How does a binder grip a surface that is part charged, part greasy and part bare loop backbone? Burying polar groups costs them their water, so they need new partners, while nonpolar groups need a close fit. That is the problem posed by this site on an FHA domain-containing protein from Amycolatopsis orientalis, and the binder here is a nanobody. All structures and binding outcomes below come from computation, not measurement.

Target sequence: MSDEGRSDPDPLAHTSRTVSAPVPRPSEEPQAAAPVIPRPGATLNIVRGPGIQEPVTIELTKDTTVVGRHPSSDVVLNDPTVSRHHIELRRSGGEVVITDLGSLNGTYVNRIPMDRRVLADGDMVWVGRYRLLFRSGE

Starting nanobody: QVQLQESGGGLVQPGGSLRLSCAASGFTLSSYINRWYRQAPGEEREFVAFINKGGSYINYADSVKGRFTISRDNGKNTLYLQMNSLKPEDTAVYFCVAFLGPGEKSWGQGTQVTVSS

Residues are numbered sequentially along each chain, not by an antibody scheme. The starting nanobody is the first lead, and each design is made from the current lead and compared with it.

## Design 1: CDR2 and CDR3

Q: What happens with F50V/F99I?

A: Predicted affinity falls sharply. In the current lead, binder F50 in CDR2 rests against target D115, and F99 in CDR3 lies across target N105, G106 and P113. The variant cannot be placed reliably on the target. Flat rings suit exposed backbone and proline, and smaller, branched side chains may cover them poorly, though either edit could be responsible. Neither is kept.

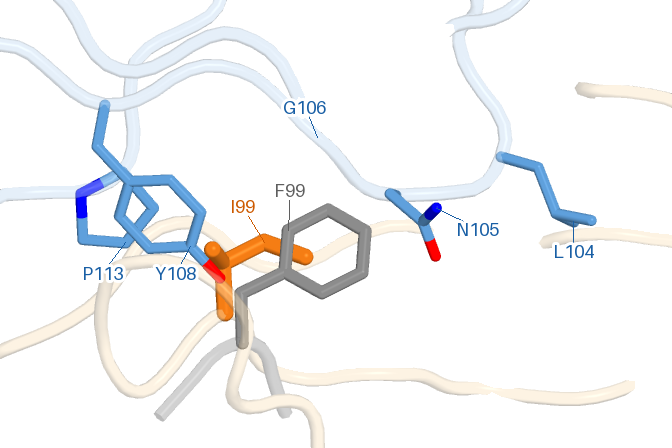
F99I laid onto the earlier pose near target N105, G106 and P113, with the old side chain gray, the new one orange and target residues blue. Throughout, dashed lines are the polar contacts of just the one model drawn; the text goes by what most predictions agree on, which may be fewer bonds.

## Design 2: CDR1

Q: How does I33M fare?

A: It is predicted to bind more weakly. Binder I33 has no steady contact with the target, and the methionine variant yields no dependable pose. With no direct contact to lose, the interface does not explain the drop. The current lead stands.

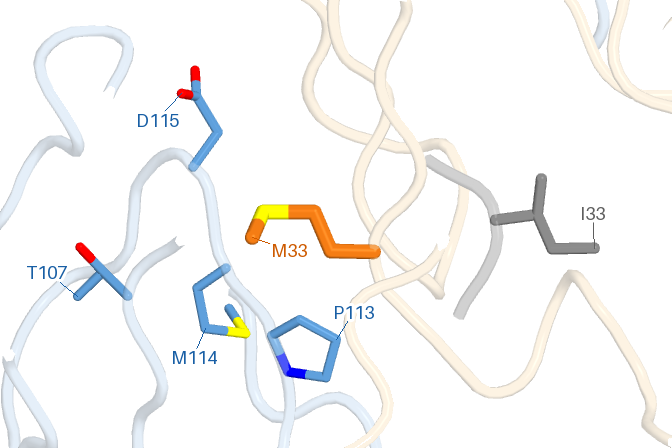
I33M laid onto the earlier pose, near target P113, M114 and D115.

## Design 3: CDR3

Q: What does P102V/E104I do?

A: Predicted affinity decreases. Binder P102 sits against target Y108 and W126, while binder E104 only grazes Y108. The variant's placement is uncertain. Proline both stiffens a loop and fits well against aromatic faces, so valine may give up shape and packing together, but the loss of the glutamate could also matter. Both edits are dropped.

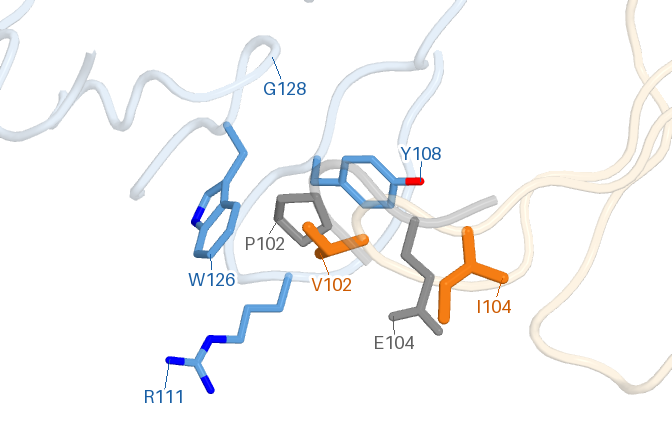
P102V/E104I with target Y108, R111 and W126.

## Design 4: CDR3

Q: And P102E/K105Y?

A: This design is much less likely to bind, by the model. Besides the packing of binder P102, it gives up K105, which hydrogen-bonds to target N105 and the backbone of target L104. No convincing complex emerges. A carboxylate is plausibly a poor partner for target Y108 and W126, and a stiff tyrosine may not reach where lysine does. The current lead is unchanged.

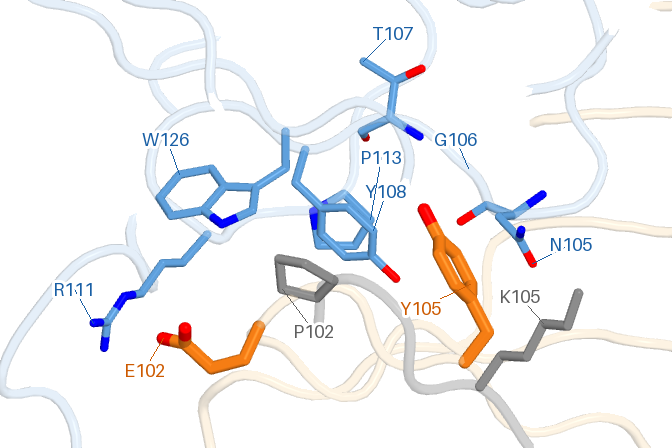
P102E/K105Y laid onto the earlier pose, near target N105, Y108 and W126.

## Design 5: CDR1 and CDR2

Q: What comes of I33M/F50N?

A: Predicted affinity rises. Binder M33 packs against target M114 and D115, where isoleucine had no steady contact. Binder N50 hydrogen-bonds to D115, which phenylalanine only leaned on; an amide can offer a carboxylate the donor that a phenyl ring lacks. The pose shifts, bringing binder P102 against target R111 and taking F99 off target N105.

Since I33M alone lowers predicted affinity, methionine's effect may depend on its neighbor, perhaps through the room a smaller residue leaves. F50N is not tested alone, so the gain belongs to the pair. This design becomes the current lead.

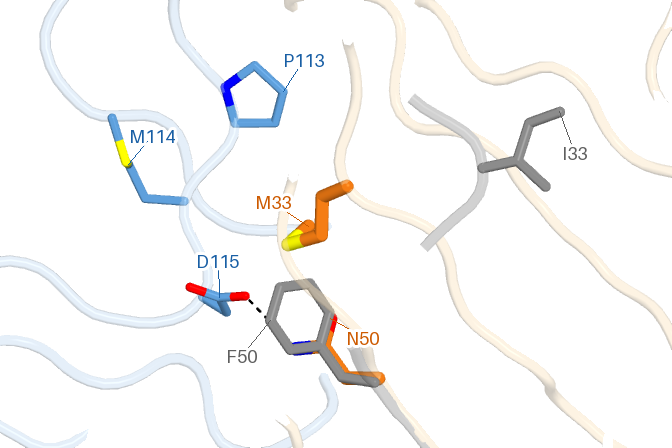
I33M/F50N with target P113, M114 and D115, the old binder laid onto the new pose.

## Design 6: CDR1

Q: What is the effect of R35A?

A: Predicted affinity drops steeply. In the current lead, binder R35 forms a salt bridge with target D100 and a hydrogen bond to the backbone of target S103. Alanine's methyl group can do neither, and the model finds no trustworthy pose. Arginine stays.

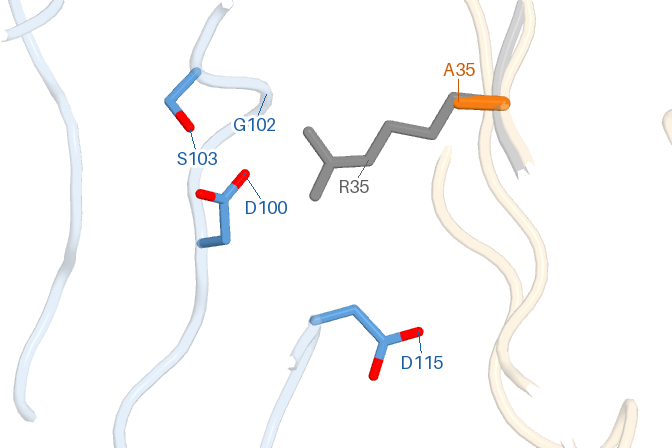
R35A laid onto the earlier pose, near target D100 and S103.

## Design 7: CDR1

Q: How does R35H compare?

A: It is predicted to bind far more weakly than the current lead, again without a settled pose. Histidine can form hydrogen bonds, but it is shorter than arginine and mostly uncharged at neutral pH. It probably cannot serve target D100 and the S103 backbone as arginine does. The edit is discarded.

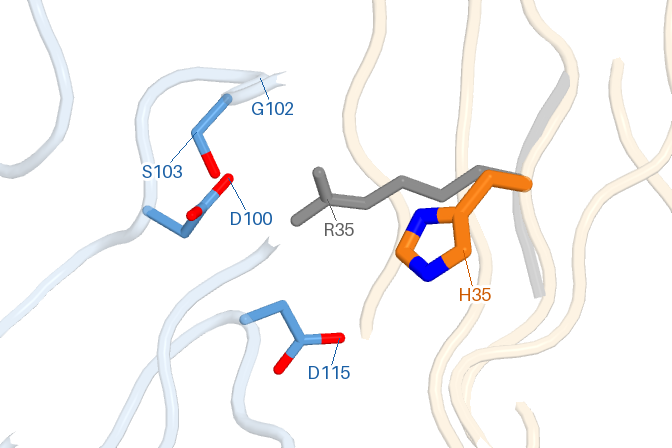
R35H laid onto the earlier pose, near target D100 and S103.

## Design 8: CDR1

Q: What about R35T?

A: By the model, it is far less likely to bind. Threonine offers a hydroxyl close to the binder's backbone and no charge for target D100, and the complex is left unresolved. Together, the substitutions at this position suggest that polarity is not enough, and that arginine's reach, its charge or both are needed. R35 is retained.

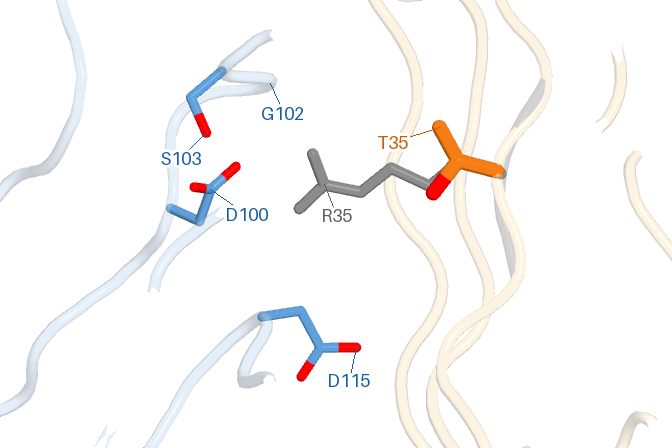
R35T laid onto the earlier pose, near target D100 and S103.

## Design 9: CDR1 and CDR2

Q: Where does M33Y/N50Y lead?

A: To a large decrease in predicted affinity. Binder M33 had packed on target M114 and D115, and N50 had hydrogen-bonded to D115. With tyrosines at both positions, no reliable binding arrangement appears. The bulky rings may crowd each other or this target loop, though their effects cannot be separated. The current lead keeps M33 and N50.

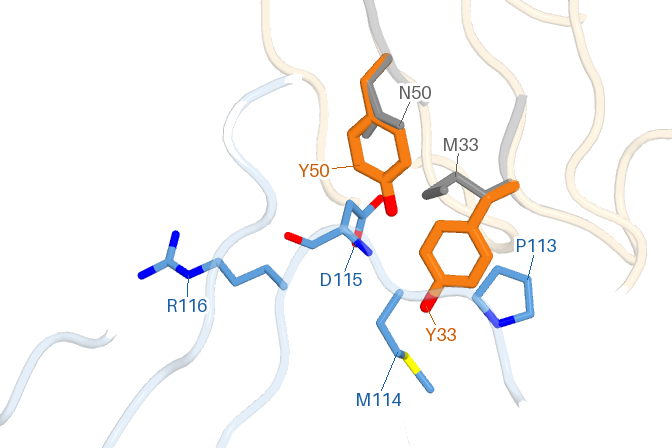
M33Y/N50Y laid onto the earlier pose, near target M114, D115 and R116.

## Design 10: CDR1 and CDR3

Q: What follows from M33S/F99R?

A: Predicted affinity falls a long way, and the pose becomes uncertain. Serine is probably too short to replace binder M33 against target M114 and D115. Arginine puts a charge where binder F99 covered target G106 and P113, which offer no opposite charge. Either change could account for the loss, and neither is carried forward.

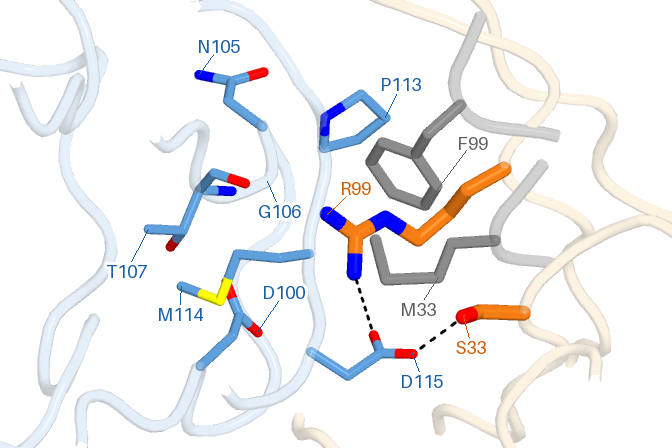
M33S/F99R with target G106, P113, M114 and D115.

## Design 11: CDR3

Q: What does K105N change?

A: The design is predicted to bind more tightly. Binder K105 had hydrogen-bonded to target N105 and the L104 backbone. The new asparagine bonds instead to the backbone of target N105 and to Y108. Nearby packing also grows: binder M33 reaches target P113, and F99 regains target N105 and adds Y108.

A short amide can both donate and accept hydrogen bonds and has less flexibility to lose than lysine, which may let CDR3 settle more snugly. This is the new current lead.

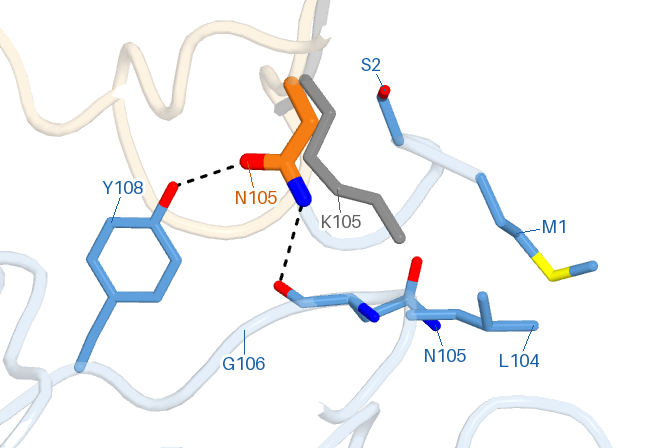
K105N with target L104, N105 and Y108, the old binder laid onto the new pose.

## Design 12: CDR3

Q: How does P102N/S106Y turn out?

A: It is less likely to bind, by the model. Binder P102 had packed on target Y108, R111 and W126, whereas N102 hydrogen-bonds to R111, including a backbone-to-backbone bond. Binder position 106 has no steady contact as either serine or tyrosine.

Meanwhile, target Y108 loses both the packing of binder F99 and the backbone hydrogen bond from G101. The new polar contacts seem not to repay the loosened hold on Y108, although an indirect effect of S106Y remains possible. The current lead is kept.

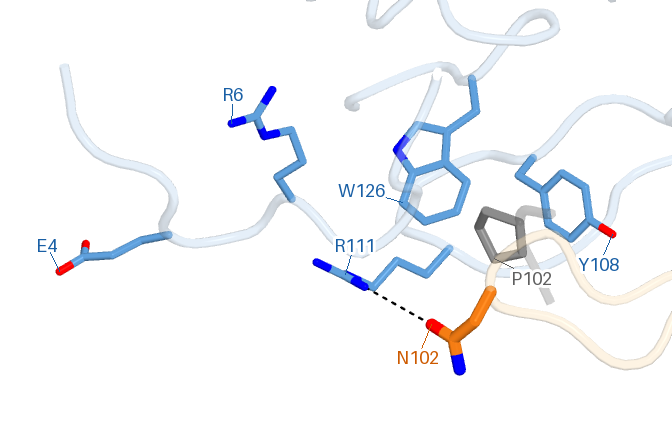
P102N with target Y108, R111 and W126.

## Design 13: CDR3

Q: What is the result of G101A?

A: Predicted affinity increases. Binder A101 keeps the backbone hydrogen bond that glycine made to target Y108. The pose shifts, and the gains appear at target D115: binder R35 forms a salt bridge with it, N50 packs against it and Y57 hydrogen-bonds to it.

Alanine allows fewer backbone conformations than glycine, so it may steady CDR3 in a shape that seats the rest of the binder better. The edit joins the current lead.

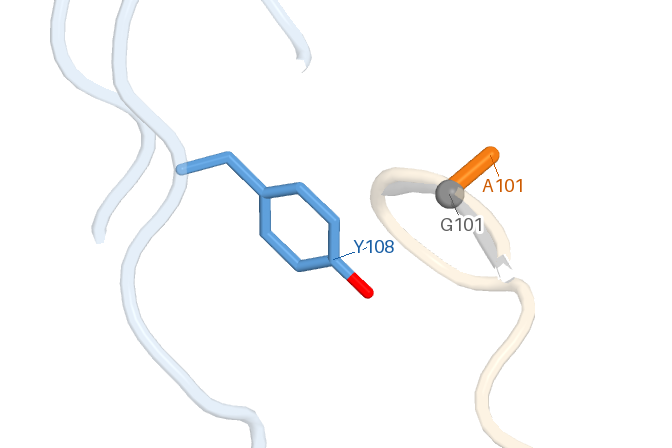
G101A with target Y108, the old binder laid onto the new pose.

## Design 14: CDR2

Q: What do we get from N52D/I58T?

A: This design is more likely to bind, by the model. Binder N52 only brushed target D115, and D52 has no steady contact. Neither isoleucine nor threonine at binder position 58 holds a contact with the target. The contacts therefore do not explain the gain, and neither edit can be credited alone. Both are carried forward.

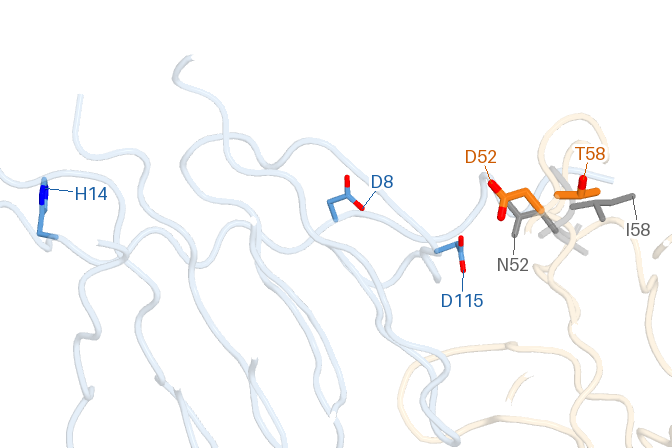
N52D/I58T with target D8, H14 and D115.

## Design 15: CDR1 and CDR3

Q: What happens with T28D/P102Y?

A: Predicted affinity decreases. Binder position 28 makes no steady contact before or after. Y102 still packs on target W126, but gives up proline's contacts with Y108 and R111. Binder A101 also loses its backbone hydrogen bond to Y108, while framework Y37 gains packing on target G102.

As in design 12, replacing proline goes with a poorer hold on Y108, suggesting that it helps shape the loop. T28D may contribute too. Neither edit is kept.

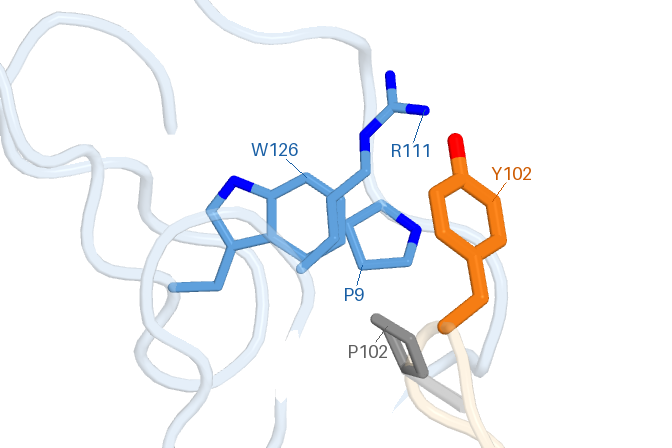
P102Y with target R111 and W126, the old binder laid onto the new pose.

## The resulting nanobody

Design 14 is the best overall, carrying I33M/F50N/N52D/I58T/G101A/K105N. It is predicted to bind far more tightly than the starting nanobody, and its interface is modelled with confidence.

Final sequence: QVQLQESGGGLVQPGGSLRLSCAASGFTLSSYMNRWYRQAPGEEREFVANIDKGGSYTNYADSVKGRFTISRDNGKNTLYLQMNSLKPEDTAVYFCVAFLAPGENSWGQGTQVTVSS

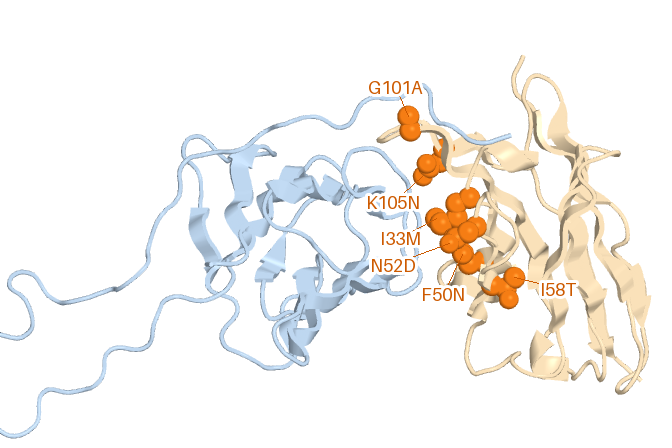
The whole final complex, with the target pale blue, the binder pale orange and side chains that differ from the start as orange spheres.

## What this target wants

The predictions favor a long, positive side chain at binder position 35, where arginine pairs with target D100 and D115. They also favor polar partners around D115, supplied by binder N50, Y57 and N59, beside a flexible methionine at 33 that packs on target P113, M114 and D115. That methionine is favored together with N50, but not with F50.

In CDR3, the predictions favor a loop fitted around target Y108. Binder F99 provides a flat ring over target N105, G106, Y108 and P113, and A101 a small residue whose backbone bonds to Y108. P102 packs against target Y108, R111 and W126, and a short amide at binder 105 bonds to Y108 and the target backbone. The binder's framework completes the modelled interface, with Y37, R45, F47 and W107 on the target's G102 to L104 loop, though none of these is tested by an edit.

The predictions argue most clearly against short or neutral replacements for R35. They also disfavor tyrosines at both 33 and 50, and every design that replaces F99 or P102, although those always carry a second edit. New hydrogen bonds or larger rings appear to be a poor trade when they come with a looser hold on target Y108.